# Fitting a minibinder to cysteine proteinase inhibitor 5

The target, cysteine proteinase inhibitor 5 from Phtheirospermum japonicum: MGGSKIVGGWQPIKNLTDPSVVKIANFAVAEHNQEPKATKLEFVSIISGERQVVAGLNYKLVISATESGSKSTKPDYYSTTVYEKSWEKLLKLISFQKLLKN

The starting minibinder, 75 residues long: NNENFALMSRAEKLRALREKRRDMRGYKIQIAIFRRELRKSKSASGRASLRALIRMAKSLYRQDKRDFREILATL

Co-folded model of the target and the binder:
Amino acid sequence: MGGSKIVGGWQPIKNLTDPSVVKIANFAVAEHNQEPKATKLEFVSIISGERQVVAGLNYKLVISATESGSKSTKPDYYSTTVYEKSWEKLLKLISFQKLLKN
Amino acid sequence: NNENFALMSRAEKLRALREKRRDMRGYKIQIAIFRRELRKSKSASGRASLRALIRMAKSLYRQDKRDFREILATL
């Protein structure tokens, strides 16, 4: 009975401004900001994203955000993975990482 | 799109066919899971969310089935 949990591939998200997707990005930033040593961020926009059907949805998003209290208007970019069980209103932050341009 | 698939090597086509078959099987399993959750769900919003997930999984399954047939036709 094992081995049947592999599910569909990653699919691009067509509408990055869909409220259901923006909700995921806002959750990721809010959860990141709760970490004791995190630099606090303000969400700006979703740059790209994919999602995968896995007893719910996994989201992989690239987002832009600014550091809280910064005078700079130029955002930085972050990669985040979030799991959602929408029928249970459950969200779980899996990973959140700053993308470096070097 | 047959032209995009025709540009793939034979090895790439065989790998894609295997991945499409695996993903199609996965969508069938996920639809069954969502239907089980739908039978248990009592809230209107929860049921609507599950129906949307089922529609999404069905659409993705049909796309993979179409792609599978098109790749196969280029071999």

The site on the target includes a glycine-rich loop (I6 to G9, with Q11 nearby), a strand and loop stretch (R51 and V53 to L57), and a patch from S86 to K89. The binder faces it with two helices. Every structure and outcome here is a computer prediction, and no binding has been measured.

Each mutant carries one or two swaps and is compared with the template, meaning the best design so far.

## Helix 1 and the glycine-rich loop

Is G to A at position 26 a gain, a loss or a wash? A wash, by prediction. The binder's G26 only grazes target V7, while alanine rests against I6 and V7. The extra methyl group fits but brings no evident benefit, so the template keeps glycine.

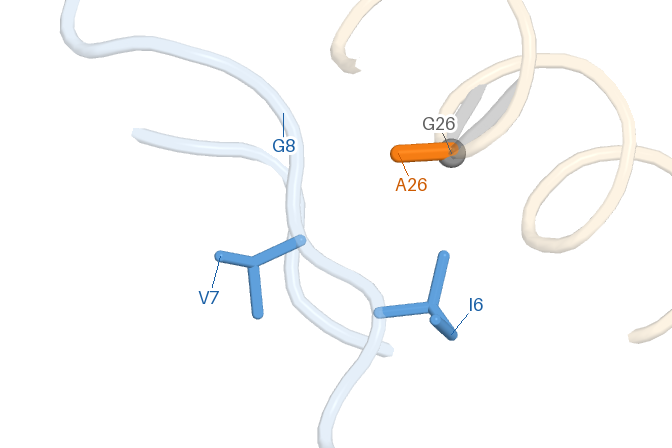
G to A at position 26 beside target I6, V7 and G8, with the old side chain gray, the new one orange and target residues blue. Each close-up shows one of several predicted models, with close polar atoms joined by dashes; the description keeps to bonds found in a majority of the models.

Is Y to F at position 27 bad news for binding? Yes, predicted binding weakens. The binder's Y27 lies against target G8 and V53 and hydrogen-bonds to the backbone of G9. With phenylalanine, the binder sits differently and the ring meets target V54, A55 and W87. Only a hydroxyl is removed, which suggests that it helps hold the original placement. Tyrosine stays.

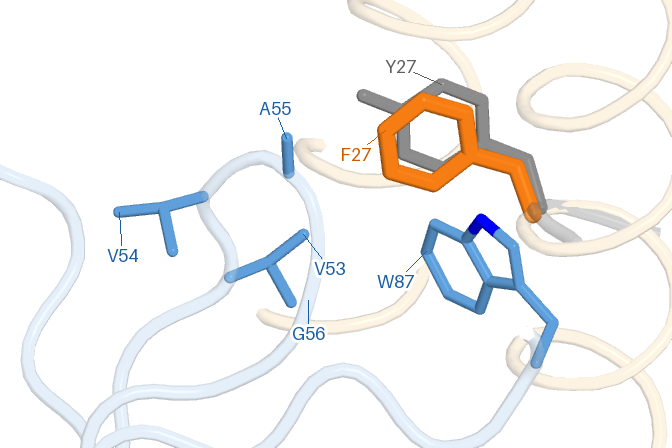
Y to F at position 27, with the old binder laid onto the new pose, near target V53 to G56 and W87.

True or false: Y to Q at position 27 changes binding very little. False, as modelled binding deteriorates. The binder again shifts, and glutamine merely brushes target W87. Glutamine can form hydrogen bonds, so this position probably needs the reach and flat ring of tyrosine as well as a polar tip.

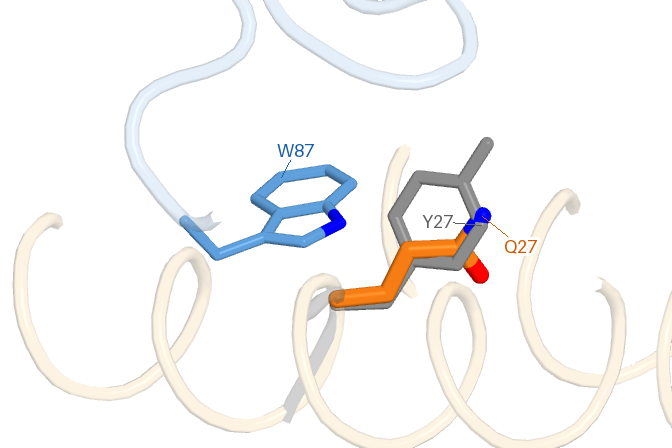
Y to Q at position 27, with the old binder laid onto the new pose, near target W87.

## Helix 2, from Q11 to W87

Is the mutant with L to K at position 60 worse at binding than the template? Yes, it is predicted to be worse. The binder's L60 leans on target Q11, whereas lysine makes only glancing contact with V53 and V54 in an altered binding arrangement. A flexible, charged chain may be a poor substitute for a nonpolar surface here, and leucine remains.

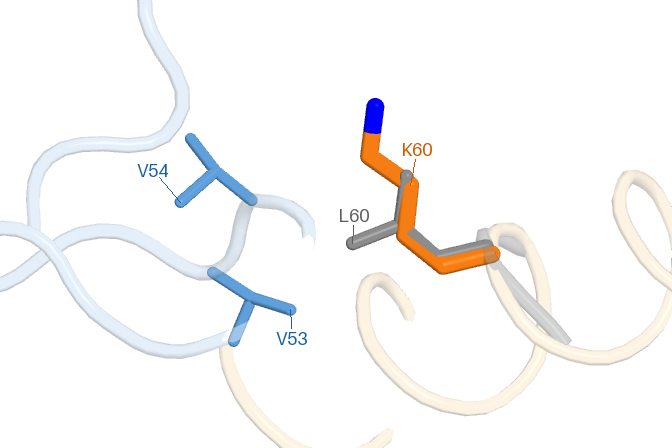
L to K at position 60, with the old binder laid onto the new pose, near target V53 and V54.

Does L to I at position 53 improve the fit to the target? No, computed binding worsens sharply. The binder's L53 nestles against target L57 and W87, and with isoleucine the complex cannot be placed reliably. Both residues are equally large and nonpolar, so shape is the likely issue: isoleucine branches nearer the backbone and suits helices less well.

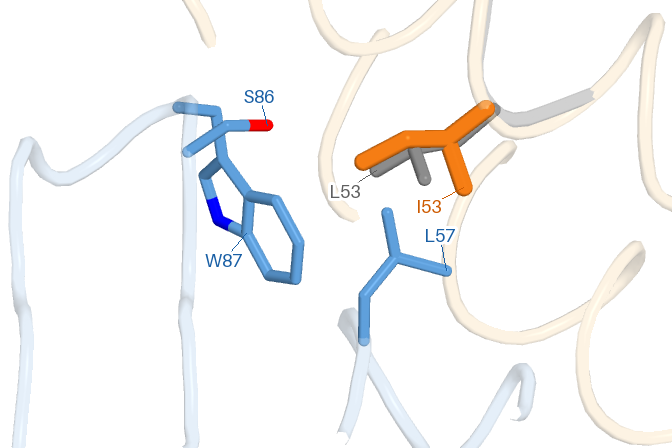
L to I at position 53, laid onto the template's pose, with target L57, S86 and W87.

What does L to N at position 50 do to binding? It severely impairs predicted binding. The binder's L50 presses against target W87, and the mutant has no dependable bound structure. A small polar amide is presumably a poor partner for the broad tryptophan ring. The starting design is still the template.

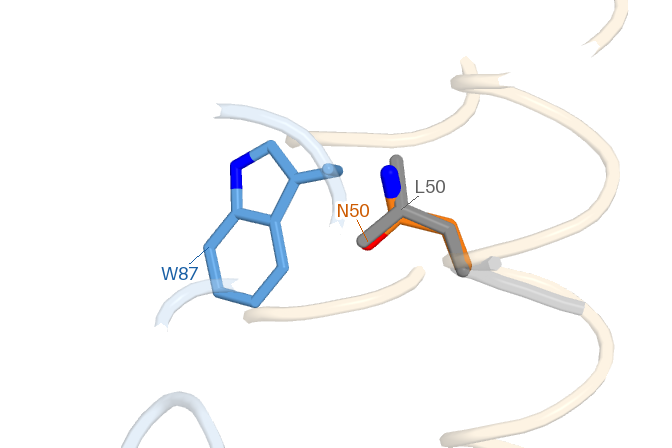
L to N at position 50, laid onto the template's pose, with target W87.

Is L to F at position 60 a gain, a loss or a wash? A predicted gain. Phenylalanine keeps leucine's contact with target Q11 and also reaches V53, while the binder's D23 now meets target G9. The larger ring seems to bridge the two parts of the site, supplying nonpolar surface that lysine lacks. This mutant becomes the template.

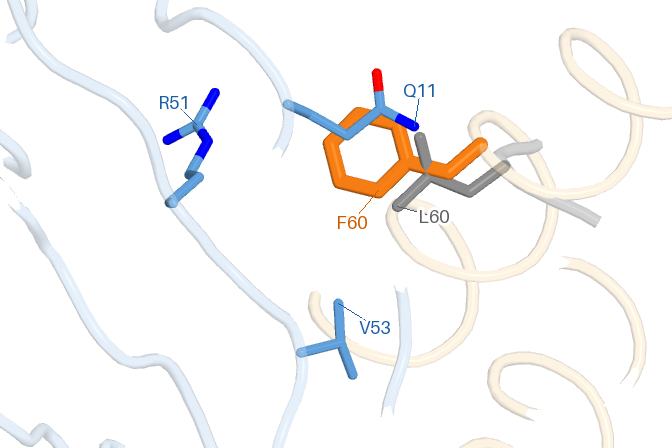
L to F at position 60, with target Q11, R51 and V53.

Is S to E at position 49 bad news for binding? No, the prediction makes it good news. The binder's S49 already touches target S86 and W87. Glutamate preserves those contacts and adds a hydrogen bond to S86, probably because its longer chain brings an acceptor within range. E49 joins F60 in the template.

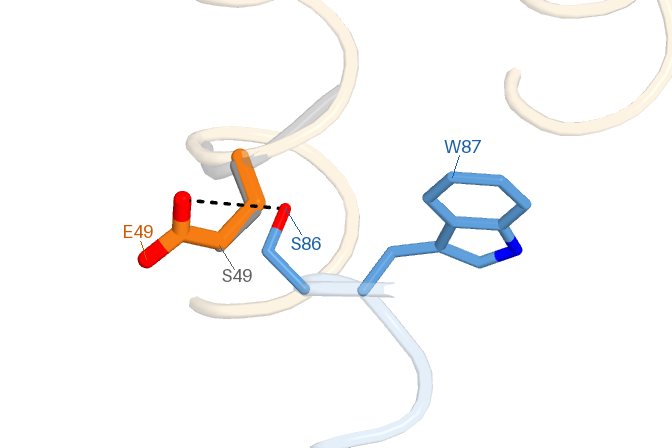
S to E at position 49, with target S86 and W87.

## Both helices across the site

True or false: G to V at position 26, together with F to Y at position 34, changes binding very little. False, as predicted binding falls steeply and the placement becomes uncertain. In the template, G26 skims target I6, V7 and G8, and F34 lies among target V53, A55, G56 and W87. Valine might crowd the loop, or tyrosine might bury a hydroxyl among nonpolar neighbors. Neither swap is tried alone, and both are dropped.

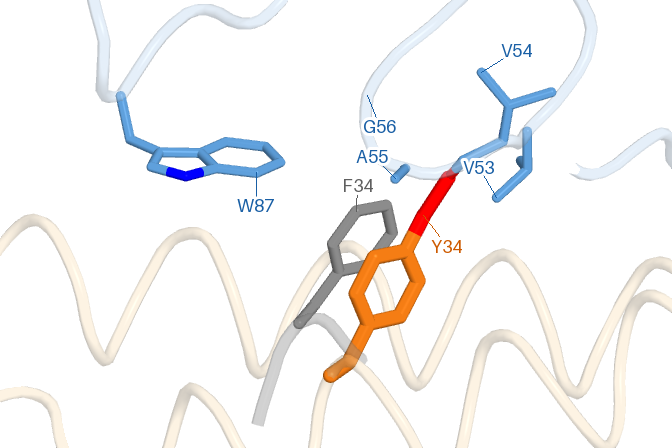
F to Y at position 34, with target V53 to G56 and W87.

Is the mutant with Y to R at position 27 a worse binder than the template? Yes, far worse by prediction, with no trustworthy bound arrangement. By now the binder's Y27 hydrogen-bonds to target Q11 as well as the G9 backbone, while still covering G8 and V53. Arginine offers length and hydrogen-bond donors, but apparently cannot replace a rigid ring tipped with a hydroxyl.

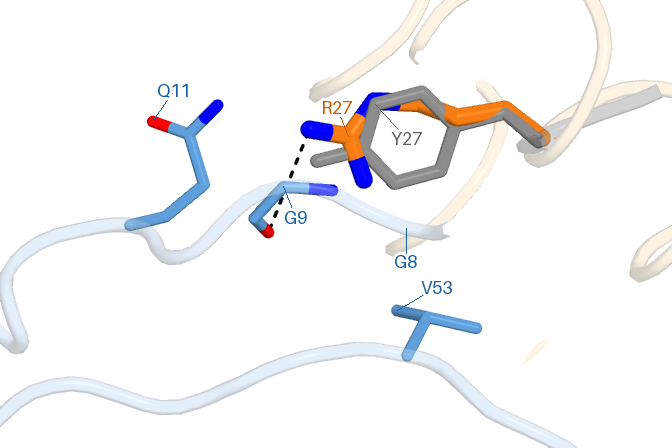
Y to R at position 27, with target G8, G9, Q11 and V53.

Does L to K at position 53 improve the fit? No, modelled binding worsens greatly, and the binder finds no clear placement. Lysine would bring a charge to the spot where leucine meets target L57 and W87. That is probably costly, although the isoleucine mutant suggests that nonpolar character alone is not enough.

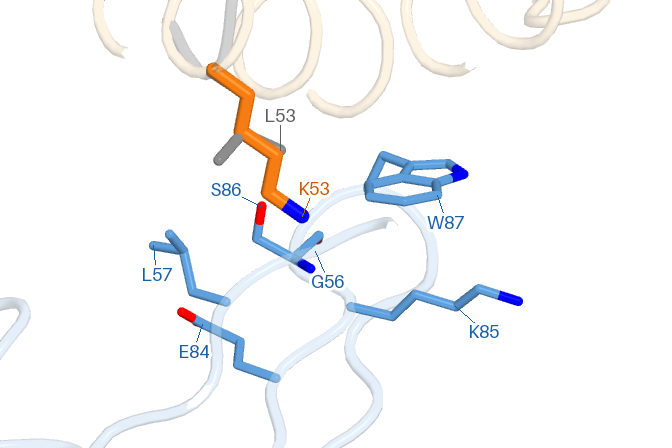
L to K at position 53, laid onto the template's pose, with target G56, L57 and E84 to W87.

What does D to E at position 23, combined with L to N at position 50, do to binding? It badly impairs predicted binding, leaving the structure of the complex in doubt. In the template, D23 touches target G9 and L50 touches target W87. The asparagine swap alone causes a similar drop in the starting design and could account for this one, so little can be said about glutamate at 23.

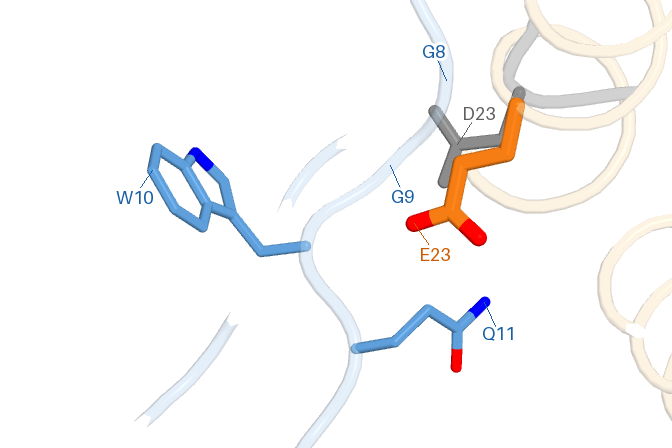
D to E at position 23, laid onto the template's pose, with target G8 to Q11.

## Around W87, E88 and K89

Is S to A at position 45 a gain, a loss or a wash? A wash, as computed. The binder's S45 has only a faint contact with target K89, and alanine has no consistent contact with the target. The serine hydroxyl appears to contribute little, and the template is unchanged.

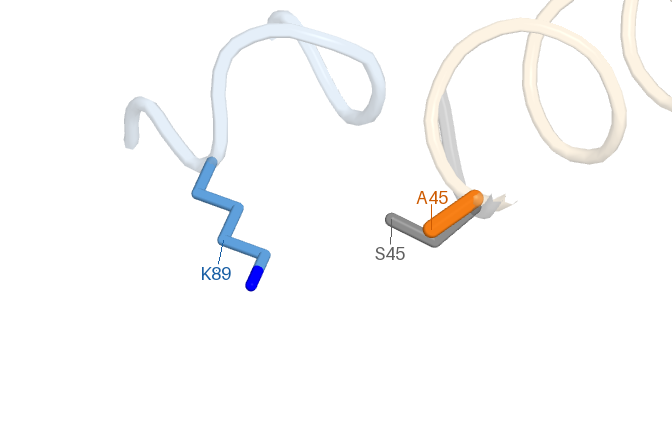
S to A at position 45, with target K89.

Is E to L at position 37, paired with S to W at position 45, bad news? Yes, very bad news for predicted binding, and the mutant cannot be positioned with any certainty. The binder's E37 lies against target W87, close to the like-charged E88, while S45 is at the fringe by K89. Leucine removes a polar group and tryptophan adds much bulk, but their effects cannot be separated. Neither is kept.

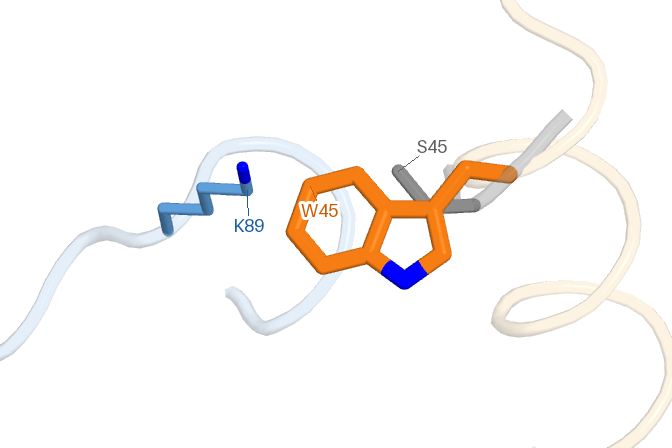
S to W at position 45, laid onto the template's pose, with target K89.

True or false: E to K at position 37 changes binding very little. False, as modelled binding deteriorates drastically and no reliable complex emerges. Reversing the charge near target E88 looks attractive, so that pairing does not explain the result. Glutamate's fit against target W87, or its role within the binder, may matter more than the repulsion.

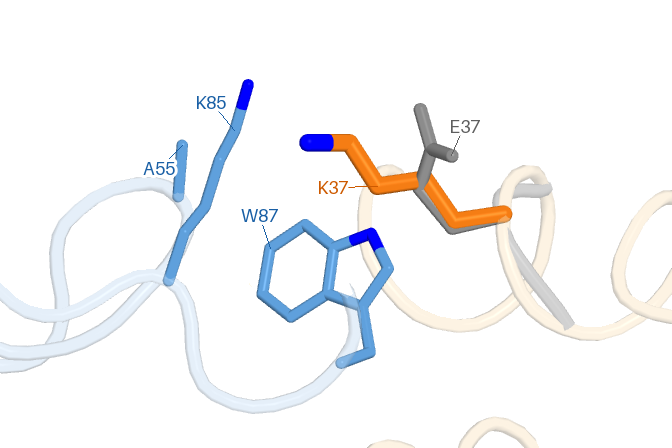
E to K at position 37, laid onto the template's pose, with target A55, K85 and W87.

## The glycine-rich loop and L57

Is the mutant with D to T at position 23 and I to M at position 29 worse than the template? No, it is predicted to bind better. Threonine touches target G8 as well as aspartate's partner G9, and methionine keeps isoleucine's contact with target I6. Elsewhere, the binder's R22 gains a hydrogen bond to the target's V7 backbone, and E37 gains one to target W87. Helix 1 may be settling more snugly, though neither swap can be credited alone. Both enter the template.

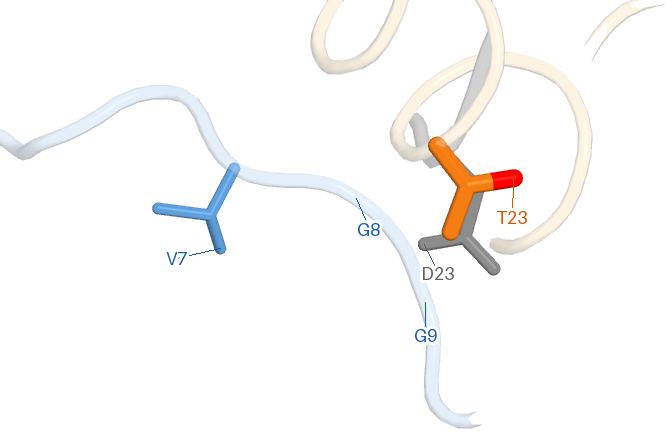
D to T at position 23, with target V7, G8 and G9.

Does T to Y at position 23, along with F to A at position 60, improve the fit? No, predicted binding is much worse. Tyrosine still touches target G8 and G9, but alanine loses phenylalanine's hold on Q11 and V53. The binder's I33 gains contact with target A55, while R22 loses its hydrogen bond to V7. The missing ring at 60 is a plausible cause, though tyrosine may share the blame. T23 and F60 stay.

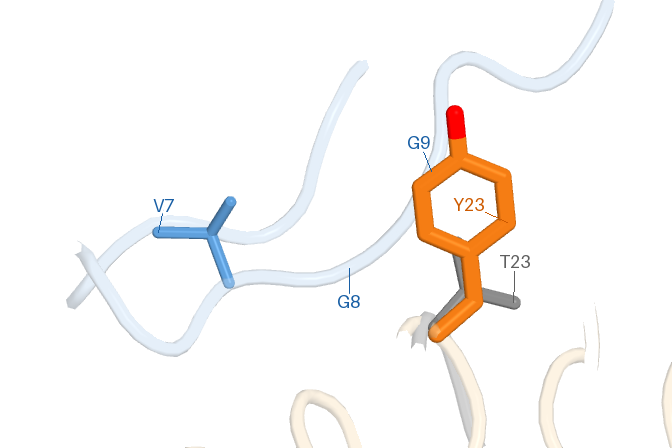
T to Y at position 23, with target V7, G8 and G9.

What does L to W at position 53 do to binding? It strongly impairs computed binding, and the binder's placement is unresolved. Tryptophan is probably too bulky for the space leucine occupies beside target L57 and W87. Taken with isoleucine and lysine, this suggests a spot that is selective for leucine's size, shape and chemistry together.

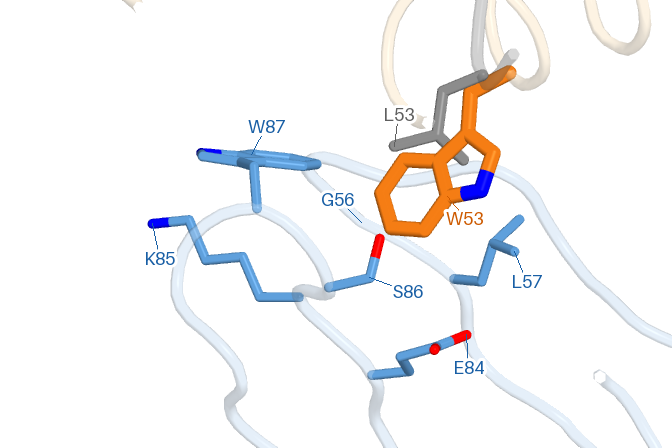
L to W at position 53, laid onto the template's pose, with target G56, L57 and E84 to W87.

## The whole interface

The best design overall carries D to T at position 23, I to M at position 29, S to E at position 49 and L to F at position 60. It is predicted to bind far better than the starting design, and its interface is modelled with confidence.

Its sequence: NNENFALMSRAEKLRALREKRRTMRGYKMQIAIFRRELRKSKSASGRAELRALIRMAKSFYRQDKRDFREILATL

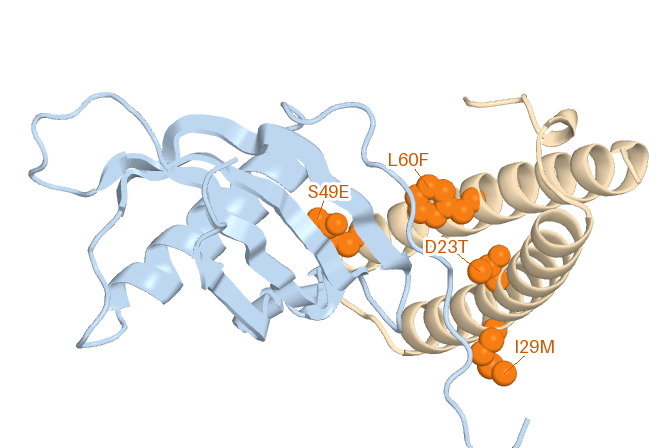
The final complex, with the target pale blue, the binder pale orange and the side chains that differ from the start as orange spheres.

What does this target want from a binder? Around target W87 and L57, the predictions favor closely fitting nonpolar side chains, especially leucine at binder positions 50 and 53. The binder's F34 and M56 extend that surface, though neither is varied alone. Glutamates at 37 and 49 border it, hydrogen-bonding to target W87 and S86, respectively.

Toward target G8, G9, Q11 and V53, the predictions favor tyrosine at 27, with both ring and hydroxyl, and phenylalanine at 60. T23 and M29 are favored as a pair along the loop, where the binder's R22 and Q30 hydrogen-bond to the target backbone. Positions 26 and 45 accept alanine without benefit.

The predictions argue against F, Q or R at 27, asparagine at 50, I, K or W at 53, and lysine at 60. They also disfavor lysine at 37, despite the negative charge of target E88 nearby.